Mutating a nanobody against a pilus biosynthesis protein

The target is a toxin co-regulated pilus biosynthesis Q family protein from Xanthomonadaceae.

Target sequence: MNRLSDVTHAIPLQQTHVYQSSPTDSTLKGLLTRWAKDGGMTLSYLHPNDYTLYVPVGDIRTTSIVEAAAELSRAYAGQGVVVSVEKSRIIVSVAGGSTDVEPLPAAGIAPMSPTPAR

Starting nanobody, numbered sequentially: EVQLVESGGRLVRTGGSLRLSCAASGFTSSIDSMGWFRQAPGKEREVVAAIDVDGGDTWHADSVKGRFTISRDNAKNTVYLQMNSLKPEDTAVYYCAAGVWDSSTGDFHNYWGQGTQVTVSS

Co-folded model of the target and the binder:
């Protein structure tokens, strides 16, 4: 039997995870690798560079991966970085181009992302 | 020793086709991504196409979309760039690049080839 509060609180539509930086994150790719793992997604990193995290990234706090990706895109727009979400993938790409997302492989052929430890 | 070796660059006429290949060797960790860059005389190096090795997602620059296609041989660490409808503006040195995630340090490393010359004549 649950005890009910006298006050209601908003519950985020996505209650499984809050996307935000952590003290252990150091780079954009490292952060997105962790977000993908925590969210049950894969990361497709198609940008030639990685970037250190900086102050605007610390301001990101949301339950929506789509919103988090948009905030990262704004934070790194000067570097030509685009962060998007499609088909359970987080995609990091370069401004001025377009991405073709492959369907996930059939059952029994499951690529790992990120690359397994050796 | 880690190496990326490009091949296939040559002189072709406008409207022609060419296929570049890039063979990766000496990598002890799995390659995470591969891509093609180009640098024309007097211009900055630009990324042309990229492929995520595991998922097969691709990216192409707007300037080559519909004409160039990046692909990978799943059985080999080899990527290709199929170049169709070539224009004089595509004249450049084309470089292959590979990204490797070092799980022991958490670092991402980029490796580059020496380049292959593509020249498109009028």
């Amino acid at each position: 039997m649950n005890r009910l509060s006298d006050v209601t609180h908003a519950i985020p539509l996505q209650q499984t995870h809050v996307y935000q930086s952590s003290p252990t994150d150091s780079t954009l790719k490292g952060l997105l690798t962790r977000w993908a793992k925590d969210g049950g997604m894969t990361l497709s990193y198609l940008h030639p560079n990685d970037y250190t995290l900086y102050v605007p990234v610390g301001d990101i706090r949301t339950t929506s991966i789509v919103e988090a990706a948009a905030e990262l895109s704004r934070a790194y727009a000067g570097q030509g970085v685009v962060v998007s979400v499609e088909k359970s993938r987080i995609i990091v790409s370069v401004a001025g181009g377009s991405t073709d997302v492959e369907p996930l492989p059939a059952a029994g052929i499951a690529p790992m992302s990120p690359t397994p430890a050796r | 020793e880690v190496q990326l070796v490009e091949s296939g660059g040559r002189l072709v006429r406008t409207g022609g086709s060419l296929r570049l290949s890039c063979a990766a060797s000496g990598f002890t960790s799995s390659i995470d991504s591969m891509g093609w860059f180009r640098q024309a005389p007097g211009k900055e190096r630009e990324v042309v196409a990229a492929i995520d090795v595991d998922g097969g997602d691709t990216w192409h620059a707007d300037s080559v979309k519909g004409r160039f296609t990046i692909s990978r041989d799943n059985a080999k660490n080899t990527v290709y760039l199929q170049m169709n409808s070539l224009k004089p503006e595509d004249t450049a040195v084309y470089y292959c690049a590979a990204g490797v995630w070092d799980s022991s340090t958490g670092d991402f490393h980029n490796y580059w080839g020496q380049g292959t010359q593509v020249t498109v004549s009028s």

All structures and mutation effects here are computed predictions rather than measurements.

In the binder's CDR1, S33 grazes target Y45, while D107 in CDR3 has no lasting contact. Should we expect S33N with D107R to leave binding intact, or change it? Change it for the better, the prediction says, and this variant becomes the running best. N33 hydrogen-bonds to the Y45 backbone, and binder D52 gains a hydrogen bond to target S44. These bonds may explain the gain, though R107, still without a steady partner, could contribute.

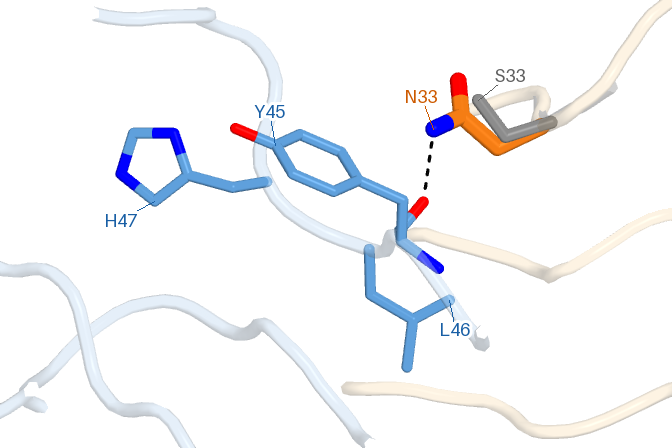
S33N beside target Y45, L46 and H47, with the old side chain gray, the new one orange and target residues blue. Only one of the repeated predictions is pictured each time, with dashes for its possible hydrogen bonds; the text goes by what most predictions agree on, which may be fewer bonds.

Binder D52 in CDR2 bonds to target S44, and W101 in CDR3 rests against target K29 and G30. Do D52E and W101H make a weaker binder? Yes, predicted binding is weaker, and both are dropped. E52 trades the S44 bond for one to the backbone of target Y45, while H101 makes no steady contact. Losing the broad tryptophan ring may be the cost here.

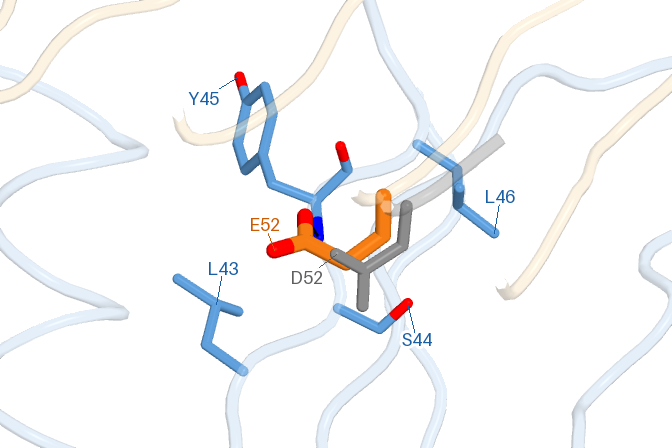
D52E beside target L43, S44, Y45 and L46.

Binder D32 (CDR1) and D57 (CDR2) form salt bridges with target K29 and R89 respectively, and W101 also leans on K29. If D32Q, D57K and W101S were made, would binding suffer? Yes, predicted binding suffers badly, and the running best stays. No reliable complex emerges, plausibly because both salt bridges are removed and a positive charge is put near R89.

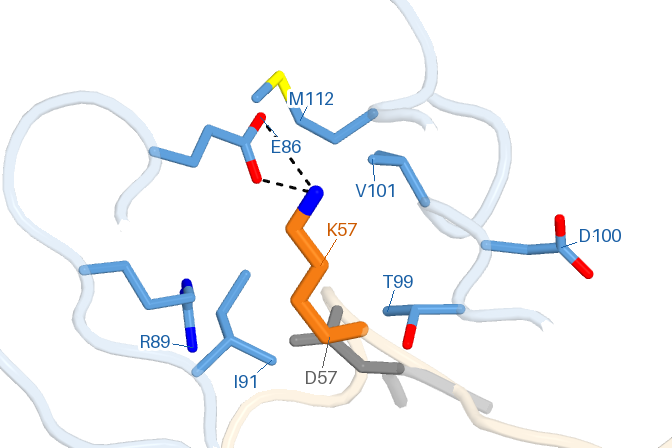
D57K near target R89, I91 and V101.

Binder N33 bonds to the backbone of target Y45. W59 in CDR2 lies against target L46, S93, V94, G97 and S98, and hydrogen-bonds to the V94 backbone. Would a variant with N33M and W59N lose grip? Yes, its predicted grip loosens sharply, and it is set aside. Its placement is uncertain, but asparagine probably cannot cover tryptophan's patch, and methionine cannot donate N33's hydrogen bond.

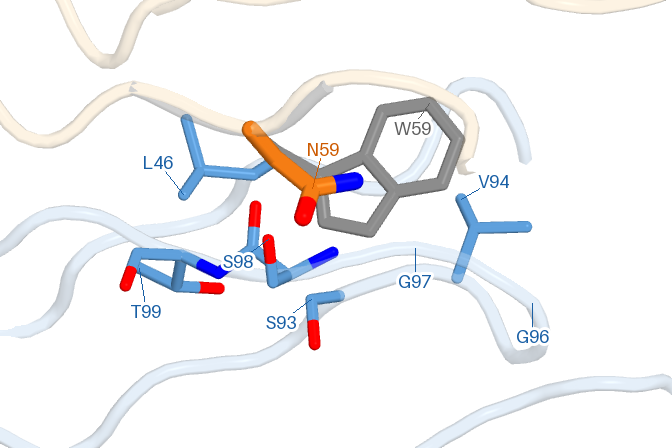
W59N laid onto the running best's pose, near target L46, S93 and V94.

Binder A50 in CDR2 sits against target L46, and G106 in CDR3 skims target T27. Should we expect A50H with G106A to preserve binding, or change it? Change it, much for the worse in the prediction, so neither is kept. The binder finds no convincing position. Histidine may be too bulky beside L46, or alanine may restrict a loop that needs glycine's flexibility.

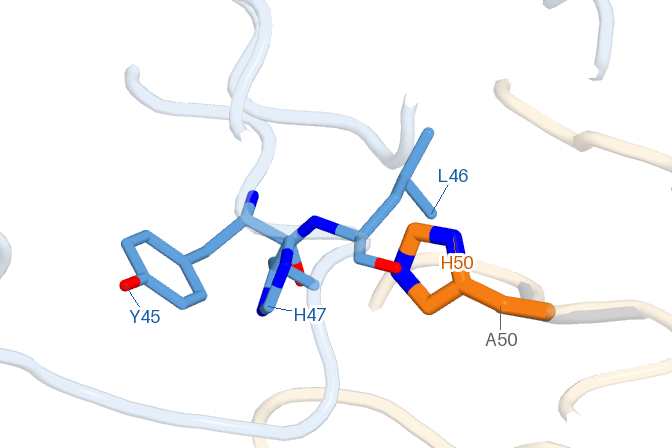
A50H laid onto the running best's pose, near target Y45, L46 and H47.

Binder G56 in CDR2 brushes target E102, W59 covers the patch around target V94, and R107 has no regular partner. Do G56D, W59A and R107T weaken the binder? Yes, it is predicted to be far weaker, and all are discarded. There is no dependable structure to inspect, but alanine likely leaves the patch bare, and D56 may repel E102.

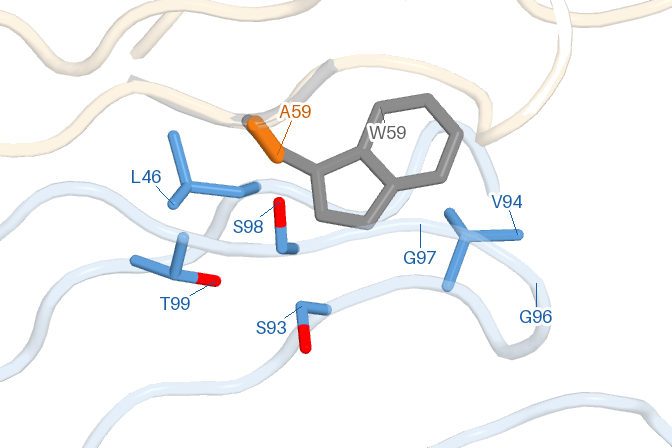
W59A laid onto the running best's pose, near target L46, V94 and G97.

Binder D32 pairs with target K29, while I51 in CDR2 only just reaches target L46. If D32Y and I51L were made, would binding suffer? Yes, predicted binding falls steeply, leaving the running best unchanged. The docking is unresolved. Tyrosine lacks the charge that suits K29, though leucine's different branching could also disturb CDR2.

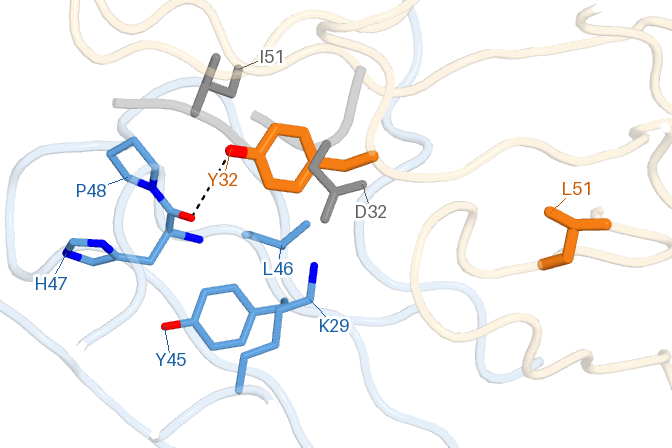
D32Y and I51L with target K29, Y45 and L46.

Binder G56 lies at the edge of target E102, and W59 spreads from target L46 to S98. Would a variant with G56R and W59G lose grip? Yes, its modelled grip is far looser, and it is not kept. No clear binding arrangement appears. Arginine might suit E102, but removing the whole tryptophan side chain probably outweighs any attraction.

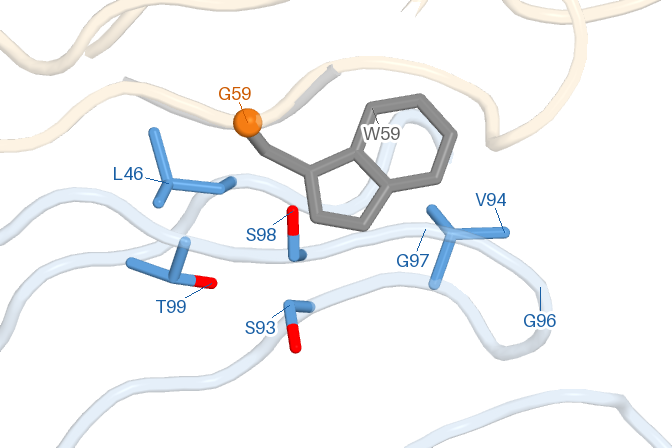
W59G laid onto the running best's pose, near target L46, V94 and S98.

Binder G55 in CDR2 lightly touches target R89 and E102, while W59 bonds to the backbone of target V94. Should we expect G55N with W59M to leave binding intact, or change it? Change it, with a large predicted loss, so the running best stands. The complex is again uncertain. Methionine is hydrophobic but lacks tryptophan's flat ring and hydrogen-bond donor, which may both matter, although G55N could share the blame.

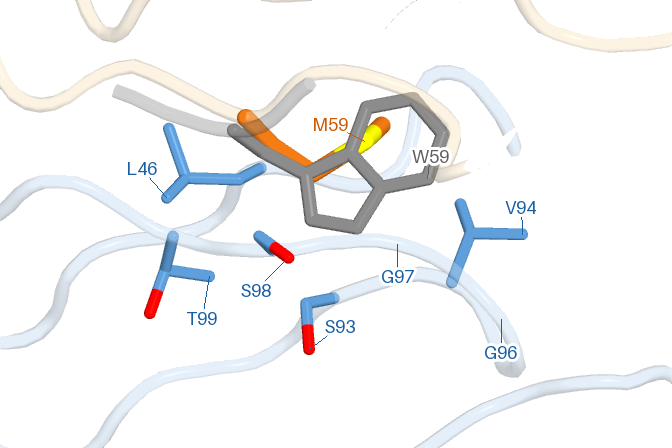
W59M beside target L46, S93, V94 and G97.

Binder G55 makes only glancing contact with target R89 and E102, and D102 in CDR3 has no stable partner. Do G55L and D102S make a weaker binder? No, a stronger one is predicted, and it becomes the running best. L55 settles against target T42, S44 and R89, while S102 stays unengaged. The added nonpolar surface plausibly outweighs the losses nearby, where binder D52 lets go of S44 and D57 keeps its salt bridge to R89 but loses close packing.

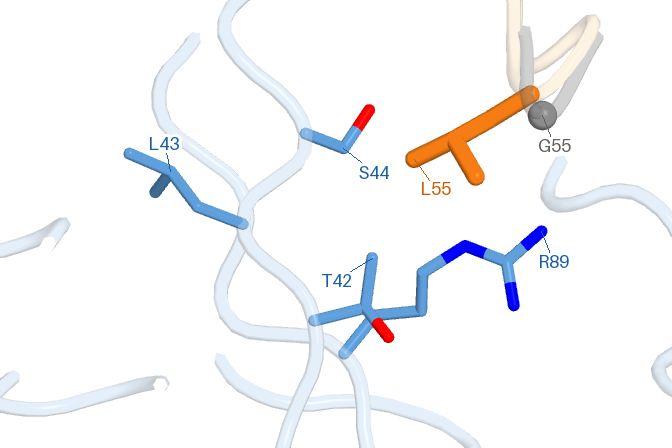
G55L beside target T42, L43, S44 and R89.

Binder D52 now only skims target L43 through L46, W101 rests on target K29, and G106 grazes target T27. If D52E, W101H and G106D were made, would binding suffer? No, predicted binding improves, and all three join the running best. E52 reaches S44 and L46, H101 hydrogen-bonds to K29, and binder D57 nestles against target R89 again. D52E and W101H lost ground together earlier, so context seems to matter: L55, S102 or D106 may shift how the loops sit. D106 has no steady contact to explain its role.

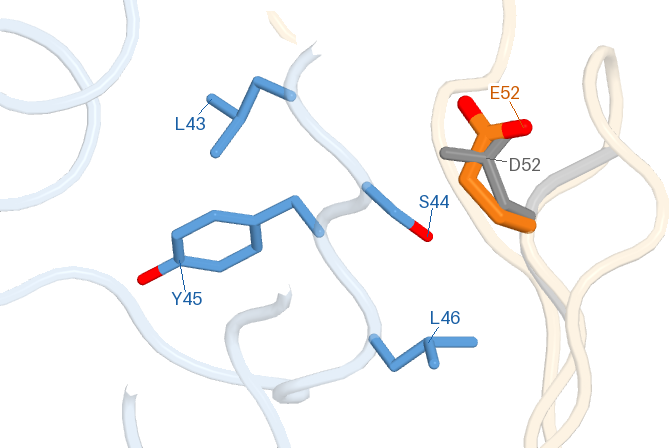
D52E alongside target L43, S44, Y45 and L46.

Binder D57 forms a salt bridge with target R89, touches V101, and hydrogen-bonds to S44 and the E102 backbone. Binder N110 in CDR3 bonds to target N49 and the P48 backbone. Would a variant with D57I and N110K lose grip? Yes, its predicted grip loosens greatly, and both mutations are dropped. I57 lies against target R89, I91 and V101, and K110 against P48, but their polar bonds are gone. Binder N33, L55 and F108 also lose contacts, although W59 gains target T99. Packing apparently cannot replace these bonds.

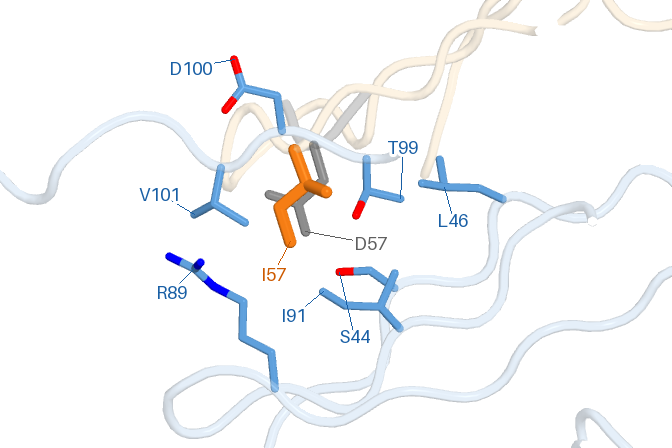
D57I beside target S44, R89, I91 and V101.

Binder D57 pairs with target R89, and neighbouring T58 bonds backbone to backbone with target D100. Should we expect D57R with T58K to preserve binding, or change it? Change it, with a steep predicted decline, and the running best stays. The binder cannot be placed reliably. Repulsion between R57 and R89 is a likely cause, though T58K is not tested alone.

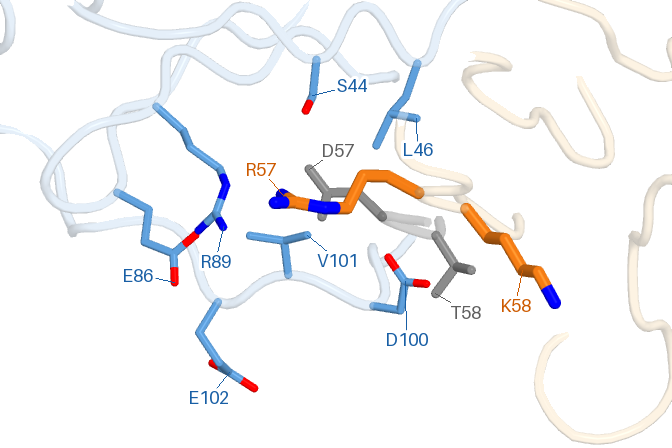
D57R and T58K near target S44, R89 and D100.

Binder H101 hydrogen-bonds to target K29, while D106 has no persistent contact. Do H101Y and D106G weaken the binder? Yes, predicted binding is weaker, and neither is carried forward. Y101 touches K29 without the hydrogen bond, and G106 stays unengaged. Binder N33 also loses a bond to the backbone of target H47, and binder F108 leaves target Y45, suggesting a shift in the wider fit.

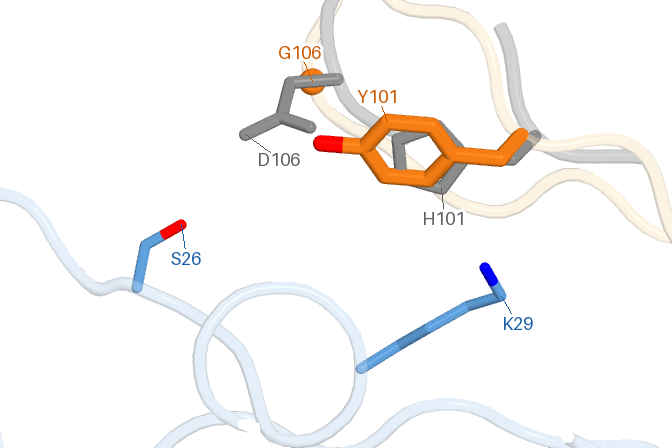
H101Y and D106G with target S26 and K29.

Binder D57 links target S44, R89 and E102, while F108 in CDR3 sits among target K29, Y45, N49 and D50. If D57Y and F108W were made, would binding suffer? Yes, predicted binding suffers severely, and the variant is discarded. No trustworthy arrangement results. Losing the negative charge may be responsible, or the larger side chains may crowd the interface.

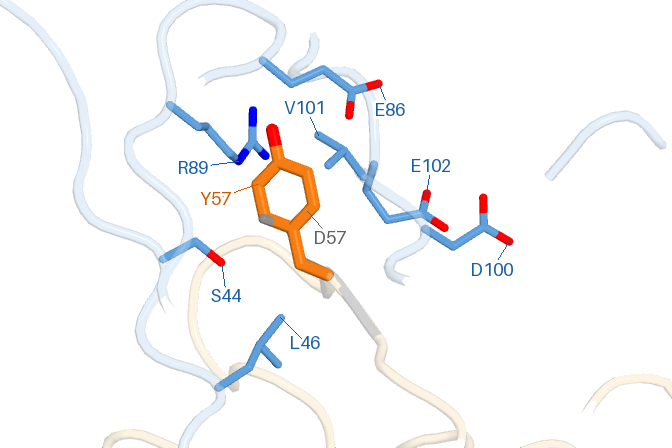
D57Y laid onto the running best's pose, near target S44, R89 and E102.

Binder E52 presses against target S44 and L46, and N110 bonds to target P48 and N49. Would a variant with E52D and N110D lose grip? Yes, its computed grip loosens, and the running best holds. The shorter D52 hardly reaches the target, and D110 loses its bonds, probably because aspartate lacks asparagine's donor group. Binder A50 regains contact with L46, but F108 parts from target K29.

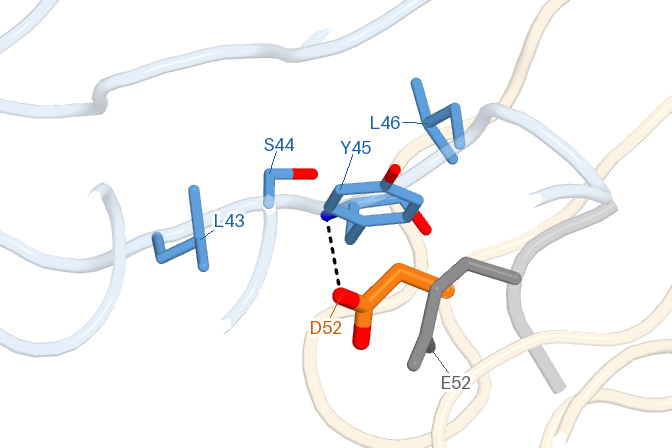
E52D beside target L43, S44, Y45 and L46.

The overall best carries S33N, D52E, G55L, W101H, D102S, G106D and D107R. It is predicted to bind far better than the starting nanobody, with a confidently modelled interface.

Final sequence: EVQLVESGGRLVRTGGSLRLSCAASGFTSSIDNMGWFRQAPGKEREVVAAIEVDLGDTWHADSVKGRFTISRDNAKNTVYLQMNSLKPEDTAVYYCAAGVHSSSTDRFHNYWGQGTQVTVSS

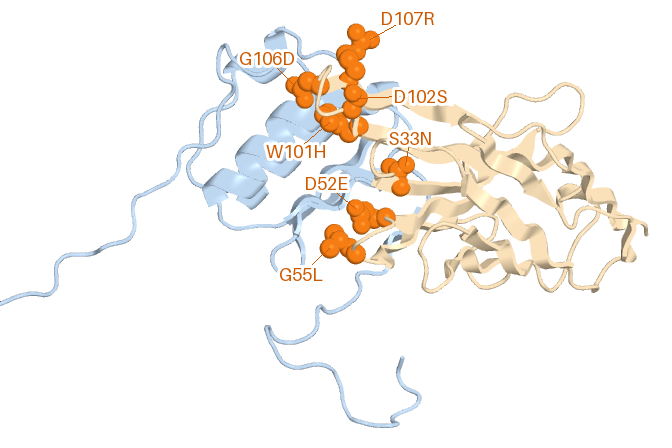
The final complex, with the target pale blue, the binder pale orange and side chains that differ from the start as orange spheres.

Because mutations always come in groups here, each position's preference is an inference. The predictions favor a CDR2 with tryptophan at 59 over target L46 and V94, aspartate at 57 facing target R89 and S44, and leucine at 55 against target T42. In that setting they favor glutamate's longer reach at 52. Around target K29 they favor an acid at binder 32, a hydrogen-bonding histidine at 101 and phenylalanine at 108, with asparagines at 33 and 110 bonding to the target's backbone. Binder T58, H60 and D62 add backbone bonds, supported by contacts from framework F37, V47 and K65. The predictions disfavor variants that shrink W59, put a positive or hydrophobic residue at 57, remove the charge at 32, add bulk at 50 or give up the amide at 110.